# Side chains at the interface between a nanobody and a Streptomyces cupin protein

## The surface the binder covers

The target was a cupin domain-containing protein from Streptomyces, and the sequence used may be one domain of it. Cupins are built around a compact barrel of beta strands. The binder, a nanobody of 125 residues, covered one face made of neighboring strands and the loops beside them. Nothing here was measured in a laboratory: the structures were computed, and each effect was called from a structure prediction model's own rating of the interface.

Target sequence: MRSSEPVSLPAALASFTEQWSPRIVTAVNDYDVRVAKVEGEHLWHVHDHTDEFFLVLAGELHIALREAGGERTVVLPKGSVFTVPRGTEHKPYAPLPTEILLLEPTGTLTVGDRHDDVPDHVDATTGHPLT

Starting binder sequence: DVQLVESGGGSVQAGGSLRLSCAASGKGFDIDYFGWFRQAPGKEREGVAAGYSDDPRPYYADSVKGRFTVSLDNAENTVYLQMNSLKPEDTALYYCAARVKLGGPTYYTVDDYYWGQGTQVTVSS

Residues are numbered sequentially along each chain as shown, not by an antibody scheme.

The covered face of the target is chemically mixed. Its strands offer acidic Glu39 and Glu60, the polar or basic His62, Arg72 and Thr73, and a greasy stretch at Val74, Val75 and Pro77. Its loops add Gly59, Lys78, Pro95, Leu96 and Pro97. In the starting model, the binder's Arg99 formed a salt bridge with target Glu60, its Phe37 lay against target Pro95, and its Tyr59 rested on target Ala58 and Gly59. Binder Asp62 sat near target Glu39, a pairing of like charges.

## CDR2 and CDR3 at the edges of the contact

The first variant combined two changes, R57K + V100L, in the starting design. Arg57, in CDR2, only grazed target Ala58, and Val100, in CDR3, had no lasting contact with the target. The variant was predicted to engage the target more strongly than the starting design did, so it became the best design so far. Neither Lys57 nor Leu100 made a lasting contact of its own, but binder Tyr107 now lay against target Val74. That added contact may have contributed, though the two changes were not separated and neither can be credited alone.

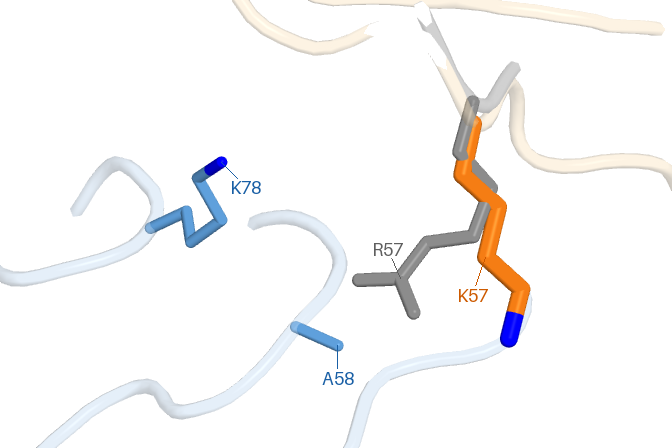
Close-up of R57K, with target residues Ala58 and Lys78 drawn; the old side chain is gray, the new one orange and the target's residues blue. Dashes in these pictures mark polar contacts in a single prediction; the discussion ignores those that don't recur across predictions.

V110A came next. Val110, in CDR3, rested against target Thr73. In terms of predicted binding, this change was a step backward from the best design so far, which was kept. Ala110 made only slight contact with target Thr73 and Val75. Binder Tyr59 gained a contact with target Leu96, but this evidently did not compensate. The likely reason is size, since alanine offers less surface than valine to the strand.

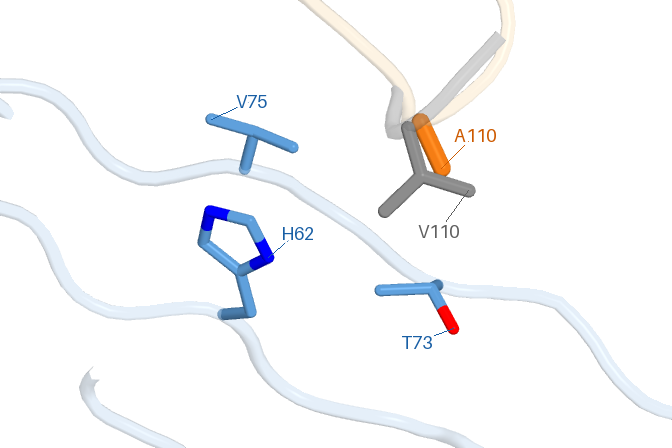
Close-up of V110A, with target residues His62, Thr73 and Val75 drawn.

## Tyr52, Tyr33 and Asp55 around Glu60 and Lys78

The change Y52S fell in CDR2. The side chain of Tyr52 formed hydrogen bonds to the backbone of target Gly59 and Lys78 and another to target Glu60, while lying against Glu60, Pro77 and Lys78. With Ser52 in place, the binder was predicted to bind the target far less readily, and the change was dropped. The model no longer placed the binder dependably, so no new contacts can be read. Serine is polar but small, and it probably could not replace the broad aromatic surface of tyrosine.

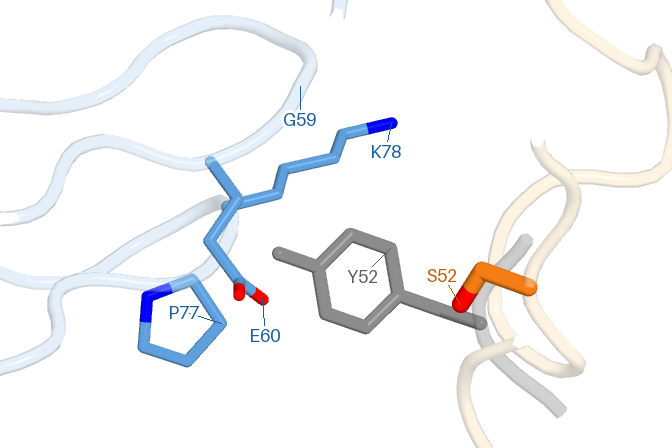
Close-up of Y52S, with target residues Gly59, Glu60, Pro77 and Lys78 drawn.

Y52Q put a longer polar side chain at the same position, in place of the same set of tyrosine contacts. The predicted effect on target engagement was a reduction relative to the best design so far, which again stood. Gln52 lay against target Pro77 and Lys78 and kept a hydrogen bond to the backbone of Lys78. The contacts with Gly59 and Glu60 were gone, and binder Tyr113 lost its hydrogen bond to target His62. Glutamine has length and polarity but no aromatic ring, which may explain why it held only part of the site.

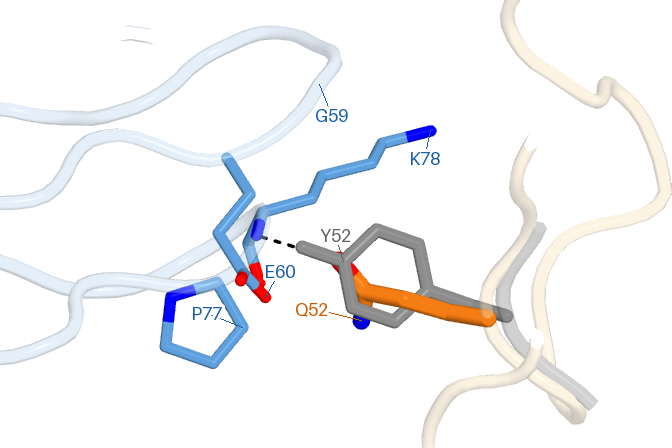
Close-up of Y52Q, with target residues Gly59, Glu60, Pro77 and Lys78 drawn.

The next variant paired a CDR1 change with a CDR2 change, Y33N + D55Y. Tyr33 lay against target Glu60, and Asp55 formed a salt bridge with target Lys78. Once both changes were made, recognition of the target was predicted to deteriorate severely, and neither was carried forward. No dependable placement remained from which to read contacts. Replacing Asp55 removed the negative charge that had paired with Lys78, a plausible cause, but the loss of Tyr33 came with it and the two effects cannot be told apart.

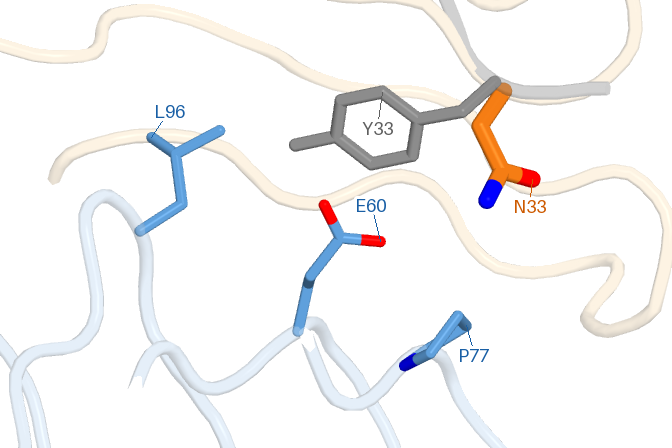
Close-up of Y33N, laid onto the earlier design's pose, with target residues Glu60, Pro77 and Leu96 drawn.

## The CDR3 loop from Thr106 to Tyr113

T106G altered a CDR3 residue that had no lasting contact with the target. The T106G variant was predicted to engage the target more strongly than the best design so far and replaced it. Gly106 did not touch the target either. Elsewhere in the loop, the backbone of binder Val110 gained a hydrogen bond to the backbone of target Thr73. Any benefit was therefore probably indirect, with the loss of a side chain at position 106 perhaps letting the rest of CDR3 sit differently.

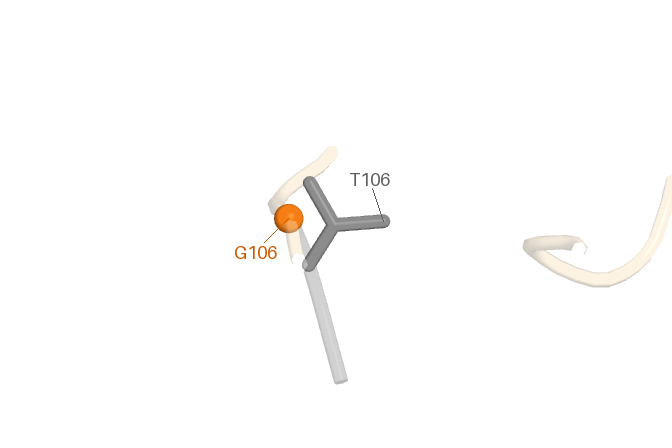
Close-up of T106G; no target residue is close enough to be drawn.

D111E, also in CDR3, exchanged one acidic side chain for another. Asp111 had no lasting contact with the target. In terms of predicted binding, the change was neither a gain nor a loss relative to the best design so far, which was left as it was. Glu111 likewise stayed clear of the target. The result fits a change that preserves charge, adds little size and lies outside the contact.

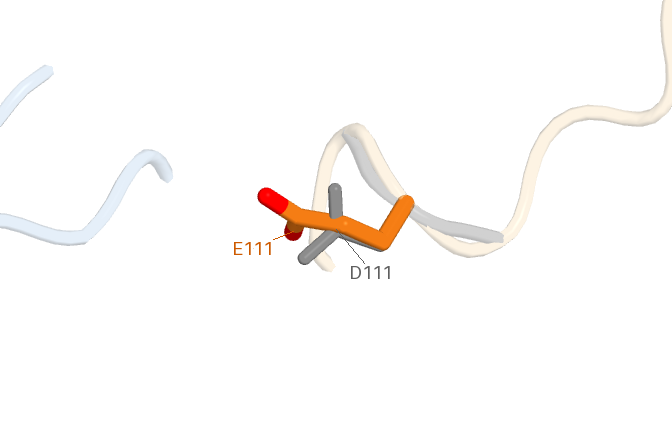
Close-up of D111E; no target residue is close enough to be drawn.

Y113G removed a whole side chain near the end of CDR3. Tyr113 formed hydrogen bonds to target Glu60 and His62 and lay against His62 and Val75. With Gly113, the binder was predicted to bind the target far less readily, and Tyr113 was retained. The binder's placement became unreliable, so there were no new contacts to interpret. Glycine has neither the aromatic surface nor the polar group that tyrosine brought to this spot, and that loss is the likely cause.

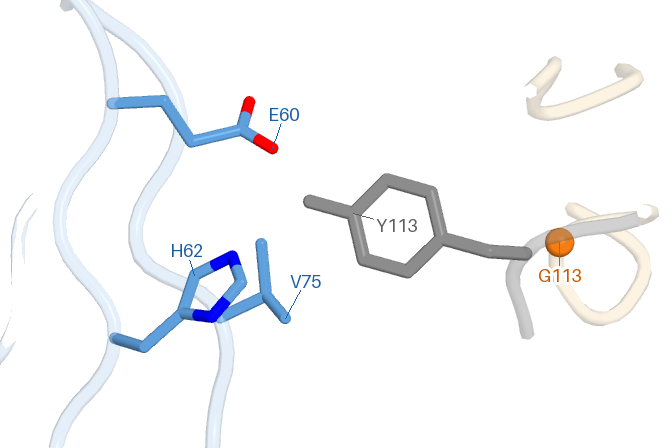
Close-up of Y113G, laid onto the earlier design's pose, with target residues Glu60, His62 and Val75 drawn.

## The three loops around Glu60

Y33L + A50G again joined CDR1 and CDR2. Tyr33 lay against target Glu60, and Ala50 lightly touched target Leu96. The predicted effect on target engagement was a large reduction relative to the best design so far, and both changes were set aside. Leu33 still rested on Glu60, and Gly50 still brushed Leu96. The losses appeared elsewhere: binder Tyr52 no longer lay against Glu60, and binder Tyr107 lost both its hydrogen bond to target Arg72 and its contact with target Val74. The contacts at the two altered positions do not explain so large a drop, nor do they show which change mattered more.

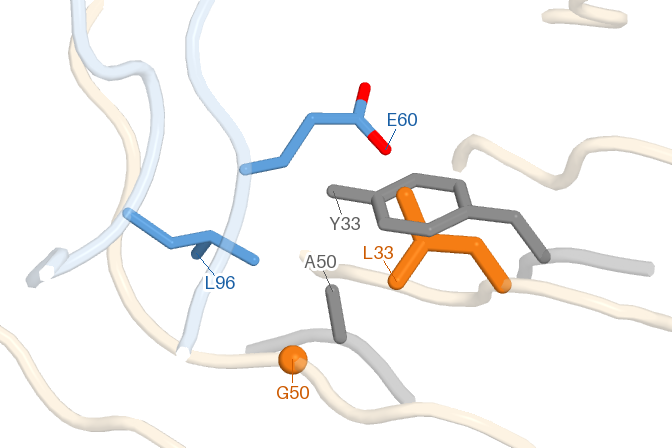
Close-up of Y33L + A50G, with target residues Glu60 and Leu96 drawn.

Y113D returned to the residue that bridged target Glu60 and His62 through hydrogen bonds and lay against His62 and Val75. With Asp113, recognition of the target was predicted to deteriorate severely, so tyrosine stayed. Once more the binder could not be placed with any assurance. Like glycine, aspartate lacks an aromatic ring, which may be the shared fault; its negative charge would also be a poor neighbor for Glu60.

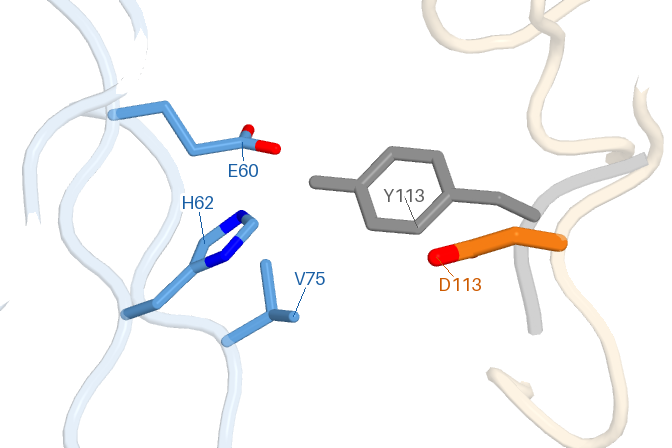
Close-up of Y113D, laid onto the earlier design's pose, with target residues Glu60, His62 and Val75 drawn.

Y52N tested another polar side chain in CDR2, in place of the tyrosine that reached target Gly59, Glu60, Pro77 and Lys78. The Y52N variant was predicted to engage the target far less strongly than the best design so far, which was kept. Its modelled position was too uncertain to yield contacts. Asparagine is shorter than glutamine and, like serine, has no aromatic surface, so polarity alone seems not to be enough here.

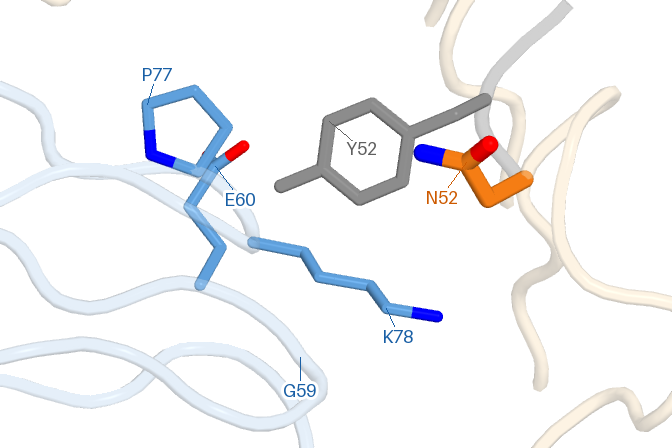
Close-up of Y52N, with target residues Gly59, Glu60, Pro77 and Lys78 drawn.

## CDR3 along the strand from Arg72 to Val75

Y107S altered the CDR3 tyrosine that formed a hydrogen bond to target Arg72 and lay against target Val74. In terms of predicted binding, it was a step backward from the best design so far, and it was not adopted. Ser107 had no lasting contact with the target. Binder Tyr52 also lost its contact with target Glu60, while Val110 lost its contact with target His62 and its backbone hydrogen bond to target Thr73. Serine is probably too small to cover Val74 as tyrosine did.

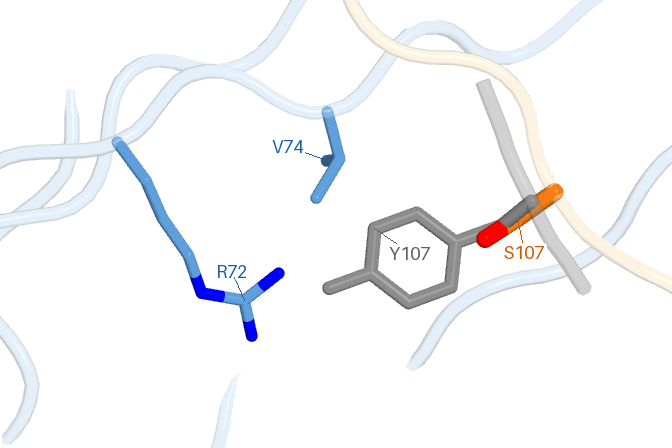
Close-up of Y107S, with target residues Arg72 and Val74 drawn.

T109D placed an acidic side chain in CDR3 where Thr109 had lightly touched target Thr73, Val74 and Val75. With this change the binder was predicted to bind the target less readily, and Thr109 was kept. Asp109 made the same light contacts, so they do not account for the loss. One possibility is that a negative charge is poorly suited to a place beside two valines.

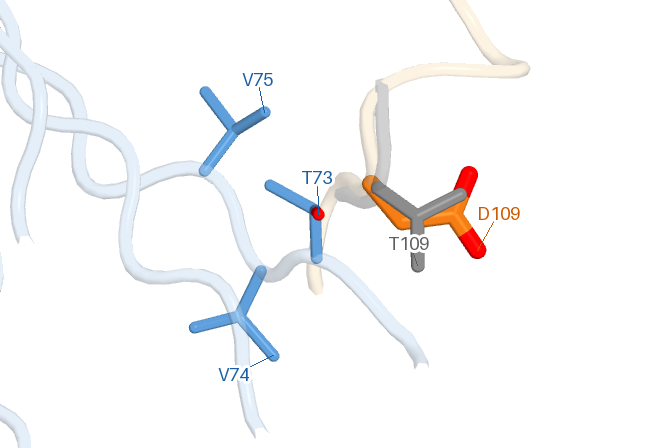
Close-up of T109D, with target residues Thr73, Val74 and Val75 drawn.

## CDR2 and CDR3 toward Pro77

P58A changed a CDR2 residue with no lasting contact with the target. The predicted effect on target engagement was an improvement relative to the best design so far, and Ala58 was carried forward. The new residue did not touch the target either, and no contact was gained elsewhere. The modelled contacts therefore leave this gain unexplained.

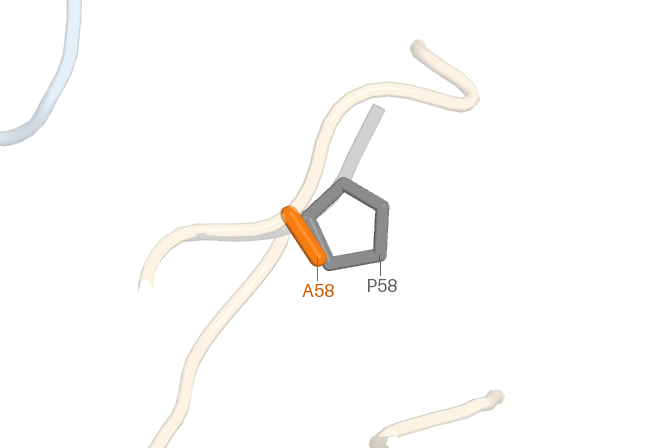
Close-up of P58A; no target residue is close enough to be drawn.

Y108S affected a CDR3 residue that held the target in two ways: its backbone formed a hydrogen bond with the backbone of target Val75, and its side chain lay against Val75 and Pro77. With Ser108, recognition of the target was predicted to deteriorate severely, and the change was rejected. No trustworthy placement was left to examine. Serine has a backbone too, so the missing aromatic surface over Val75 and Pro77 is the likelier cause.

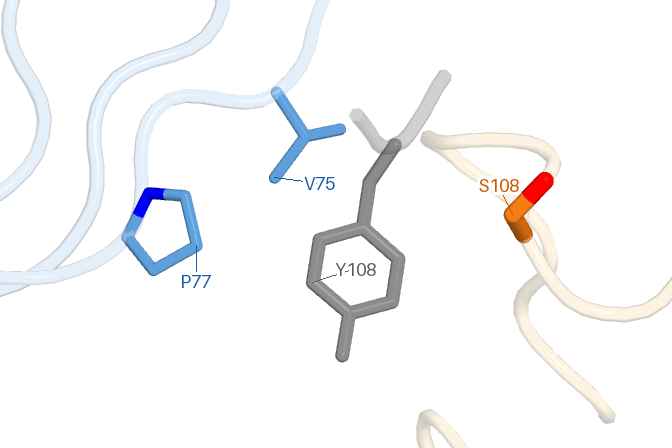
Close-up of Y108S, laid onto the earlier design's pose, with target residues Val75 and Pro77 drawn.

Y52T addressed the CDR2 tyrosine once more. Its side chain formed hydrogen bonds to target Glu60 and to the backbone of Gly59 and Lys78, and it lay against all three residues and Pro77. The Y52T variant was predicted to engage the target far less strongly than the best design so far, which remained unchanged. The binder's position was again too uncertain to interpret. Threonine, like serine and asparagine, is small and not aromatic, and probably fails for the same reason.

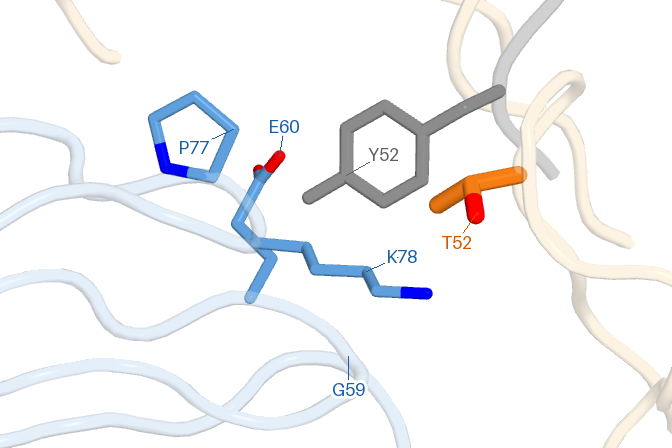
Close-up of Y52T, with target residues Gly59, Glu60, Pro77 and Lys78 drawn.

## The resulting complex

The overall best design was therefore the one carrying R57K, V100L, T106G and P58A, and it was predicted to bind far better than the starting design.

Best binder sequence: DVQLVESGGGSVQAGGSLRLSCAASGKGFDIDYFGWFRQAPGKEREGVAAGYSDDPKAYYADSVKGRFTVSLDNAENTVYLQMNSLKPEDTALYYCAARLKLGGPGYYTVDDYYWGQGTQVTVSS

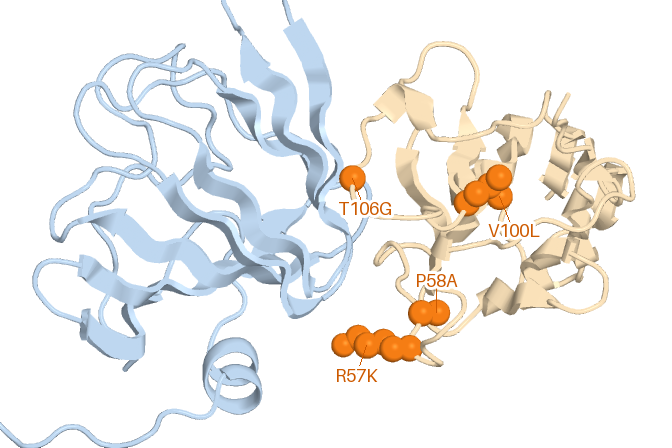
The whole final complex, with the target pale blue, the binder pale orange and the side chains that differ from the start shown as orange spheres.

## What this target favors in a binder

The predictions favor a binder that meets this face with tyrosines. Position 52 carried the most contacts, and all four replacements were predicted to weaken binding; glutamine, the longest of them, lost less than serine, asparagine or threonine. Position 113, facing Glu60, His62 and Val75, tolerated neither glycine nor aspartate. Tyr108 over Val75 and Pro77, and Tyr107 beside Arg72 and Val74, each lost out to serine, with the larger drop at 108. What these sites appear to need is an aromatic side chain that can also form hydrogen bonds, though no other aromatic residue was tried.

Position 110 favors valine over the smaller alanine against Thr73. Tyr33 and Asp55 probably matter too, the latter through its charge opposite Lys78, but they were changed only in company, so the evidence is weaker. Arg99, paired with Glu60, was never varied.

Small polar replacements at the tyrosines are best avoided, as is a new acidic group at position 109 or 113. Residues away from the contact still deserve attention: T106G and P58A were each predicted to help without touching the target, while D111E made no difference.